Recognition of an acyl carrier protein by a helical minibinder

The starting design is a 69-residue minibinder that lays two helices against a mostly helical surface of its target, an acyl carrier protein from Actinomycetes. All structures and binding outcomes described here are computed, and none has been checked by experiment.

Target sequence: MRAIDYPRVLEEVEACWRDVAPTSAMTLAPHDNLFEGGADSFTFIRLVRSVEAACEVTLPLLEVFEDPQLATIARCVIEARRR

Starting binder sequence: SMSEEEKDRAAFVRLLIEMVAALVESMKNGPSKKSEKILKDIEEYLADLREHDPEVADSVEKWVKEALG

Computed backbone of the complex, before any changes:
């Protein structure tokens, strides 16, 4: 029963996005594609590294890259914490 | 000691390596829609690297071409 953790983790991921995002990409919905929303590849890497540090996990870079959403990152954080 | 920028660059290169490995795997039975998408992603990713660090991008591009044969 980890569905309750998702909103809290998503809030942490969103905070990381606000820290790294370019000005033109200030607001993303959880399922918006990061690259369509203004991120470039370096922004993506910085976001992932920021989340890894904040949440103390290691994220699967390629898996996240293939579905680059804040929601996906949050789900991956929850899965990483279980293992 | 690595700076945060060096750590970012290392992670950037790490993802690129994973993408190249995925491309090689996807091409085991010849080109496909999936392999074409991965290649496009690699090209766009390298373009971003070139904008930030042209010298590193040149080195990495040579490695990618060698890895792909």

On the binder's first helix, Glu4, Lys7, Asp8 and Ala11 gather around target Arg49, while Phe12, Leu15 and Met19 cover a hydrophobic patch formed by target Phe42, Phe44, Ile45, Leu61, Leu62 and Phe65. The second helix meets target Ser41, Phe42 and Phe65. Each round alters the template, meaning the best design so far, and is judged against it.

The first round changes aspartate 8 to lysine, and predicted binding deteriorates sharply. Binder Asp8 forms salt bridges with target Arg46 and Arg49. Lysine brings a positive charge to these arginines, so repulsion is a likely cause, although the variant cannot be placed reliably on the target.

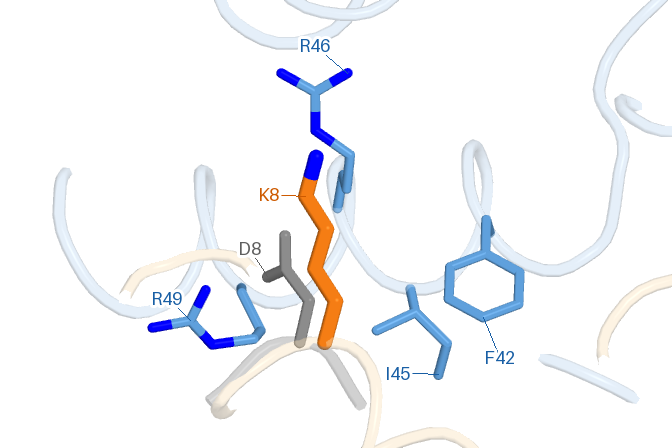
Aspartate 8 to lysine, laid onto the earlier design's pose, with the old side chain gray, the new one orange, and target Phe42, Ile45, Arg46 and Arg49 blue. These views use one predicted model apiece and draw its polar contacts as dashes; a bond that most other predictions lack is treated as absent in the text.

With phenylalanine 12 to alanine, the modelled affinity falls. The binder's ring rests against target Ser41, Phe42 and Ile45, whereas alanine only grazes Ile45. Binder His52 gains a hydrogen bond to target Asp40, but this apparently does not repay the lost hydrophobic surface.

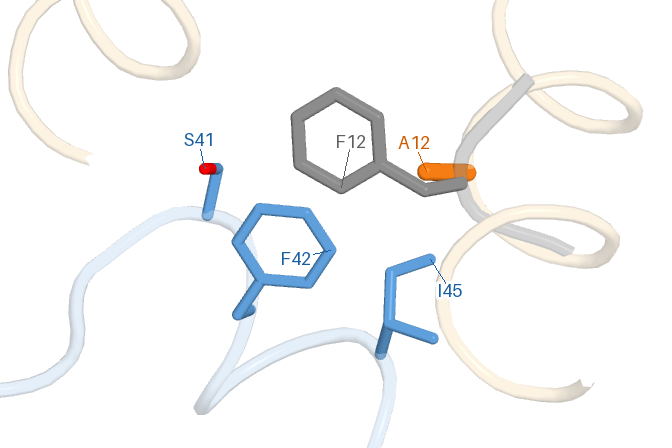
Phenylalanine 12 to alanine, with target Ser41, Phe42 and Ile45.

Changing aspartate 8 to asparagine is predicted to improve binding. The salt bridges to target Arg46 and Arg49 give way to a hydrogen bond with Arg49. A negative charge thus seems unnecessary here, though the contacts do not show why a neutral amide of the same size does better. Asn8 joins the template.

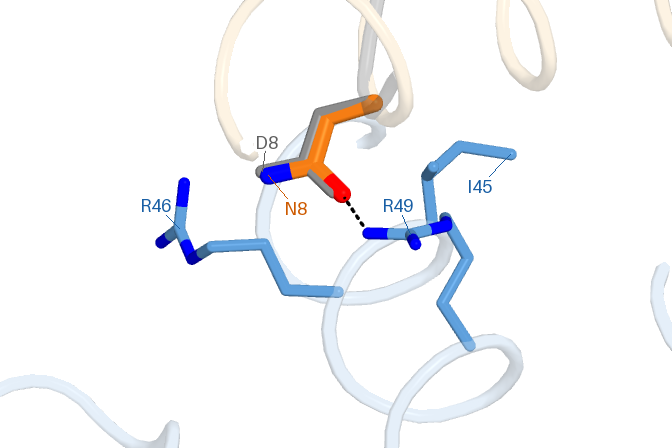
Aspartate 8 to asparagine, with target Ile45, Arg46 and Arg49.

For the methionine 19 to leucine variant, binding is expected to deteriorate greatly. Binder Met19 lies against target Phe65, and the variant has no dependable bound arrangement. Both side chains are hydrophobic, so shape may be the issue: leucine is branched and lacks the flexible reach of methionine.

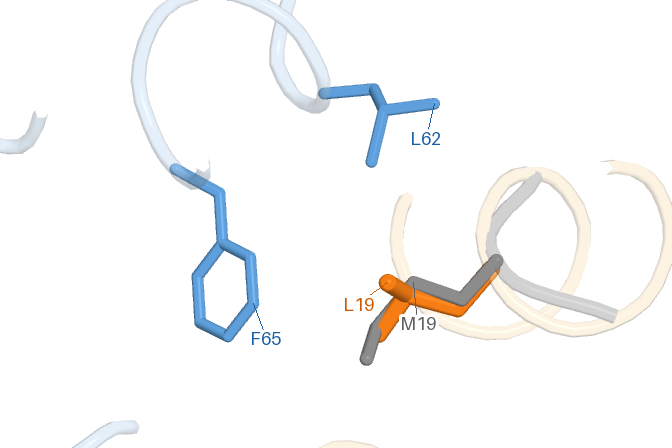
Methionine 19 to leucine, with target Leu62 and Phe65.

With lysine 7 to isoleucine, the computed affinity drops steeply. Binder Lys7 touches target Arg49 despite their like charges, yet its replacement leaves the binder's placement uncertain. Contact along the long lysine chain may be worth more than the repulsion costs.

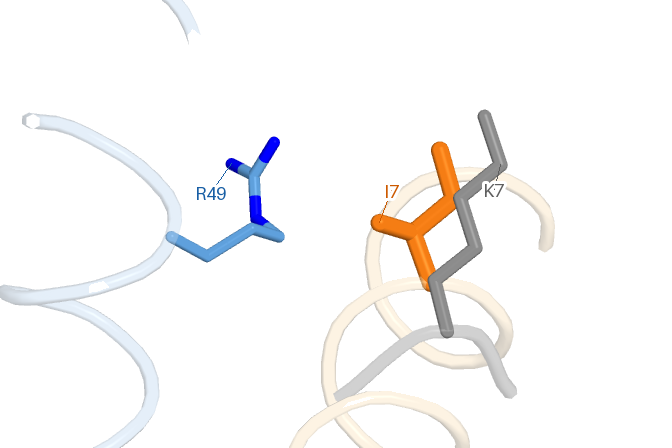
Lysine 7 to isoleucine, with target Arg49.

Changing aspartate 41 to phenylalanine, on the second helix, weakens predicted binding severely. Binder Asp41 sits against target Phe65. Aromatic rings often pair well, but no reliable complex emerges here, perhaps because there is too little room for another ring.

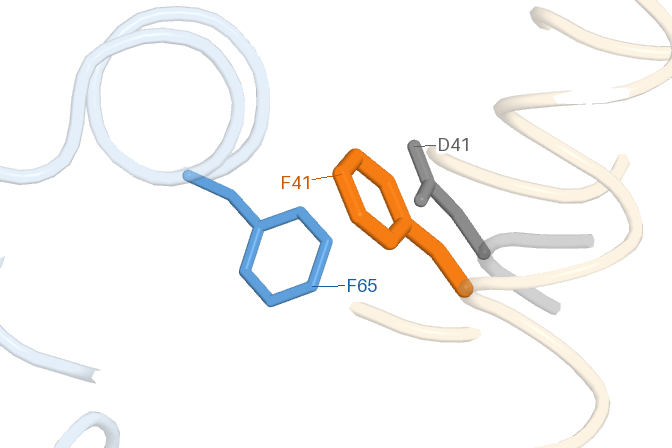
Aspartate 41 to phenylalanine, with target Phe65.

For the glutamate 18 to serine variant, modelled binding is far poorer. From the first helix, binder Glu18 leans on target Leu62 and hydrogen-bonds to its backbone. Serine is probably too short to do the same, though the variant's geometry is too uncertain to confirm this.

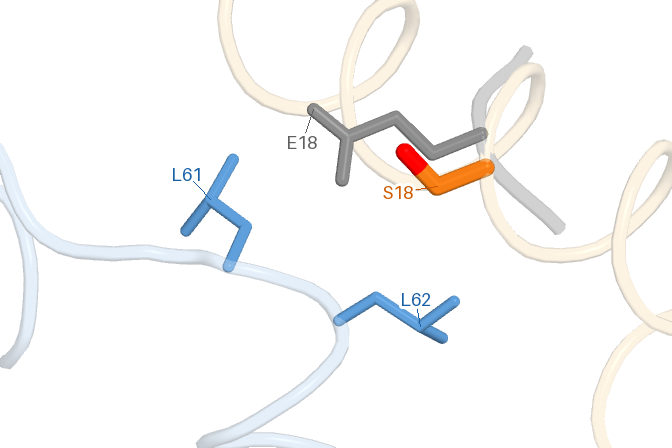
Glutamate 18 to serine, with target Leu61 and Leu62.

With asparagine 8 to tyrosine, the predicted affinity falls a long way. The ring touches target Ile45, Arg46 and Arg49 but gives up the hydrogen bond to Arg49. Elsewhere, binder Arg14 gains a salt bridge to target Glu52 and binder Leu15 reaches target Ile45, while binder Tyr45 parts from target Phe65. The bulky ring may shift the binder at a cost greater than the new contacts return.

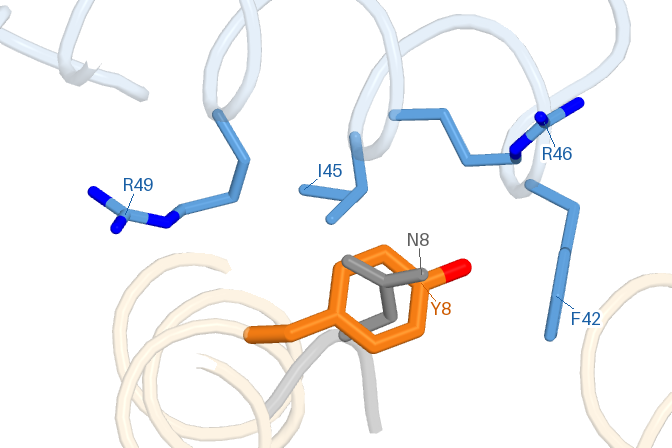
Asparagine 8 to tyrosine, with target Phe42, Ile45, Arg46 and Arg49.

Changing aspartate 41 to glutamate is computed to weaken binding. The longer side chain still meets target Phe65 but carries its negative charge close to target Glu66. That repulsion plausibly outweighs a new salt bridge from binder Lys37 to Glu66 and a new contact between binder Leu15 and target Ile45.

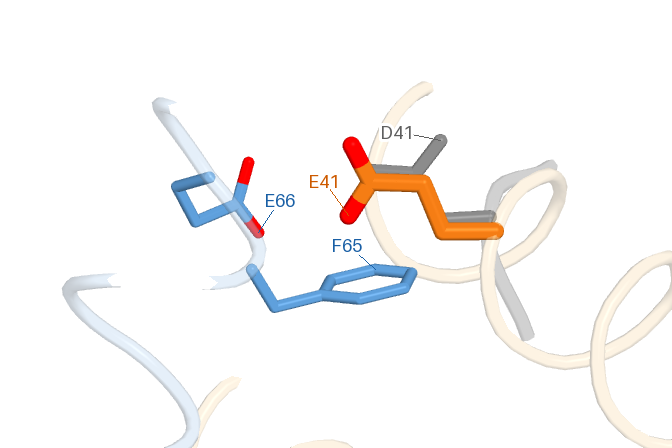
Aspartate 41 to glutamate, with target Phe65 and Glu66.

For the glutamate 4 to methionine variant, predicted binding deteriorates markedly. Binder Glu4, near the start of the first helix, forms a salt bridge with target Arg49, whereas methionine finds no lasting partner. Binder Arg14 again pairs with target Glu52 without rescuing the design. With position 8 now neutral, Glu4 may be especially valuable as the remaining counter-charge to Arg49.

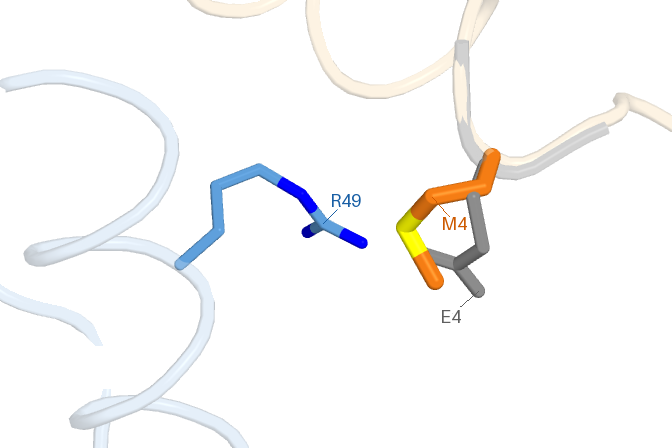
Glutamate 4 to methionine, with target Arg49.

With glutamate 18 to asparagine and aspartate 41 to asparagine together, the expected affinity falls sharply. In the template these binder residues meet target Leu62 and Phe65 respectively, but the variant yields no trustworthy complex. Asparagine, like serine, may be too short at position 18, although the effects of the two substitutions cannot be separated.

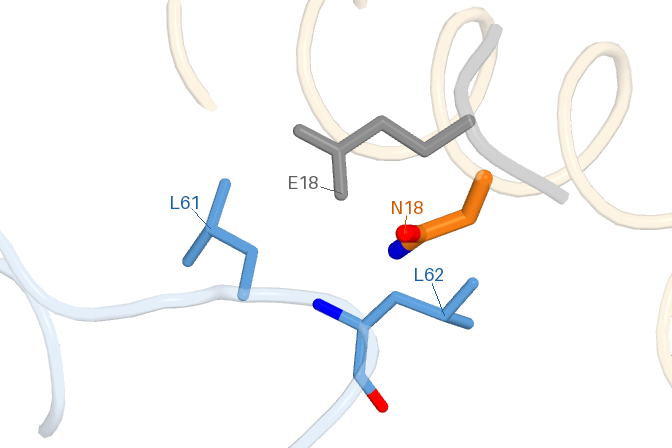
Glutamate 18 to asparagine, laid onto the earlier design's pose, with target Leu61 and Leu62.

Changing alanine 11 to asparagine greatly weakens modelled binding. The methyl group of binder Ala11 rests against target Arg49, and how the variant sits is unresolved. A polar amide may be poorly accommodated so near the hydrophobic patch.

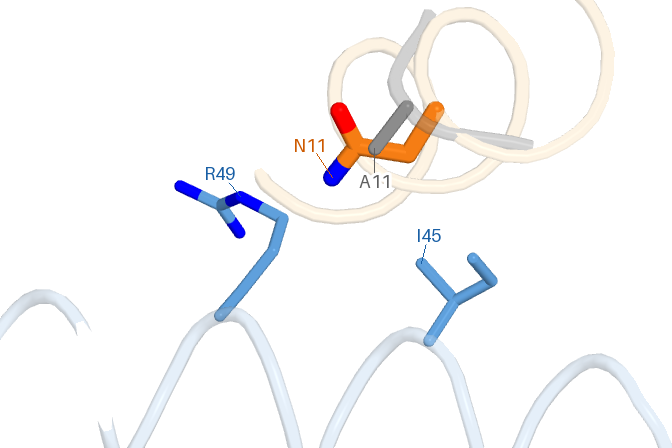
Alanine 11 to asparagine, laid onto the earlier design's pose, with target Ile45 and Arg49.

For the glutamate 18 to glutamine variant, binding is predicted to improve. Glutamine keeps both the contact with target Leu62 and the hydrogen bond to its backbone. Together with the shorter replacements, this suggests that reach matters here and charge is dispensable, though the unchanged contacts leave the gain itself unexplained. Gln18 joins Asn8 in the template.

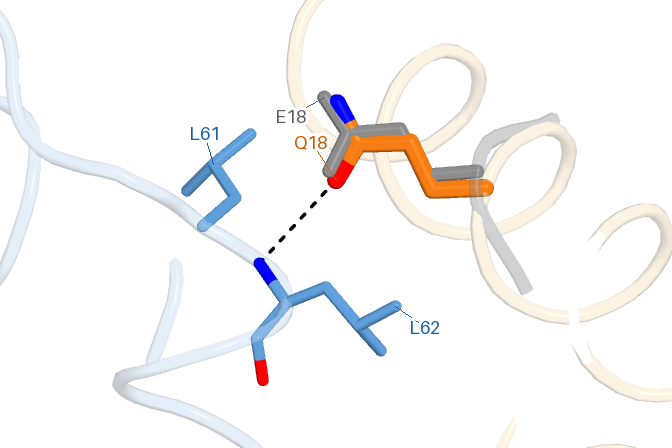
Glutamate 18 to glutamine, with target Leu61 and Leu62.

With tyrosine 45 to valine, the computed affinity stays about where it was. From the binder's second helix, valine touches target Ser41 and Phe65 as tyrosine does, so neither the ring nor its hydroxyl appears essential. The template keeps Tyr45.

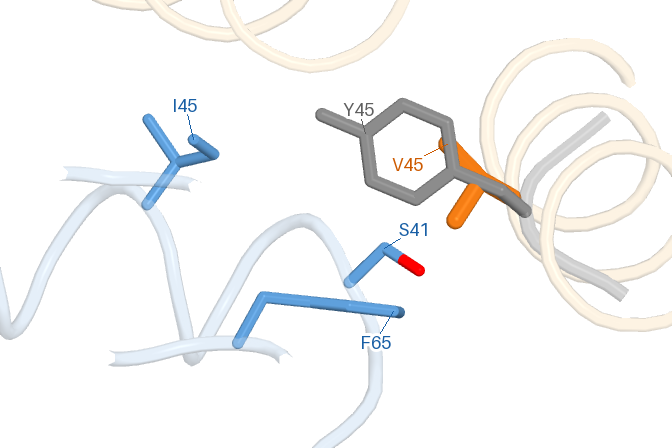
Tyrosine 45 to valine, with target Ser41, Ile45 and Phe65.

Changing arginine 14 to lysine along with lysine 34 to arginine improves predicted binding. On the first helix, binder Lys14 settles against target Leu61, which the template's Arg14 only brushes. On the second, binder Arg34 forms a salt bridge with target Glu66, where Lys34 has no consistent contact. Either substitution or both could account for the gain, and both enter the template.

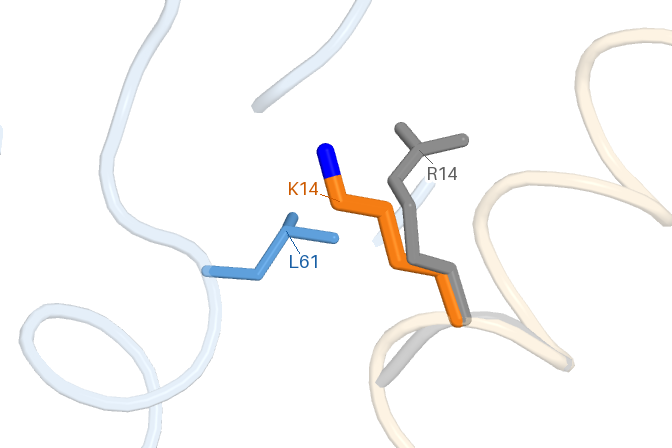
Arginine 14 to lysine, with target Leu61.

For the alanine 11 to valine variant, binding is expected to improve. In the current template, binder Ala11 touches target Ile45 and Arg49. Valine keeps these contacts and extends to target Leu61, although binder Phe12 loses touch with target Ser41. Since the similarly sized asparagine fares badly here, the benefit probably depends on the added bulk being nonpolar. Val11 is carried forward.

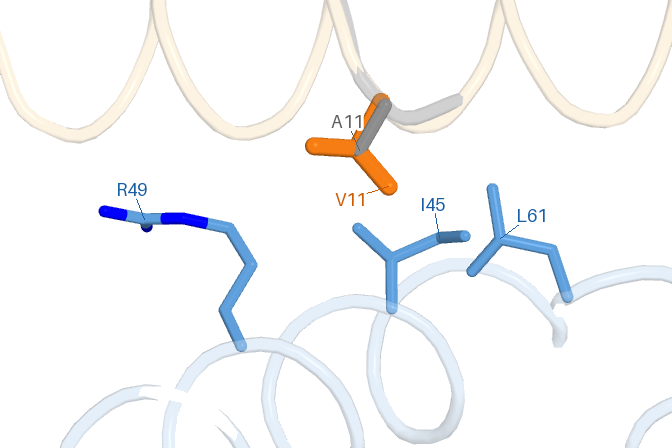
Alanine 11 to valine, with target Ile45, Arg49 and Leu61.

The best design overall combines Asn8, Val11, Lys14, Gln18 and Arg34. Its interface is modelled with confidence, and it is predicted to bind far better than the starting design.

Final binder sequence: SMSEEEKNRAVFVKLLIQMVAALVESMKNGPSKRSEKILKDIEEYLADLREHDPEVADSVEKWVKEALG

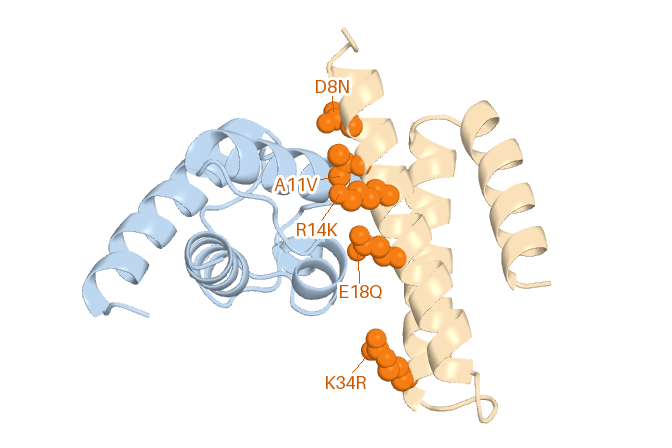
The whole final complex, with the target pale blue, the binder pale orange, and the side chains that differ from the start as orange spheres.

Against this target, the predictions favor a closely fitted nonpolar center: binder Val11 against target Ile45 and Leu61, binder Phe12 against target Phe42 and Ile45, and binder Met19 against target Phe65. Binder Leu15, Leu49 and His52 also cover the hydrophobic patch, and binder Asp48 hydrogen-bonds to target Ser41, but no round tests these positions. Binder position 45 accepts either tyrosine or valine.

Around that center, the predictions favor polar side chains of particular lengths. Target Arg49 is best met by glutamate at binder position 4, lysine at 7 and a small neutral amide at 8, and the backbone of target Leu62 by glutamine at 18. Binder Lys14 and Arg34, facing target Leu61 and Glu66, are supported only as a pair. The binder substitutions to avoid are those that remove the acid at 4 or the ring at 12, introduce a branched hydrophobic residue at 7 or 19, put a positive charge or a large ring at 8, place a polar amide at 11, shorten 18, or enlarge Asp41.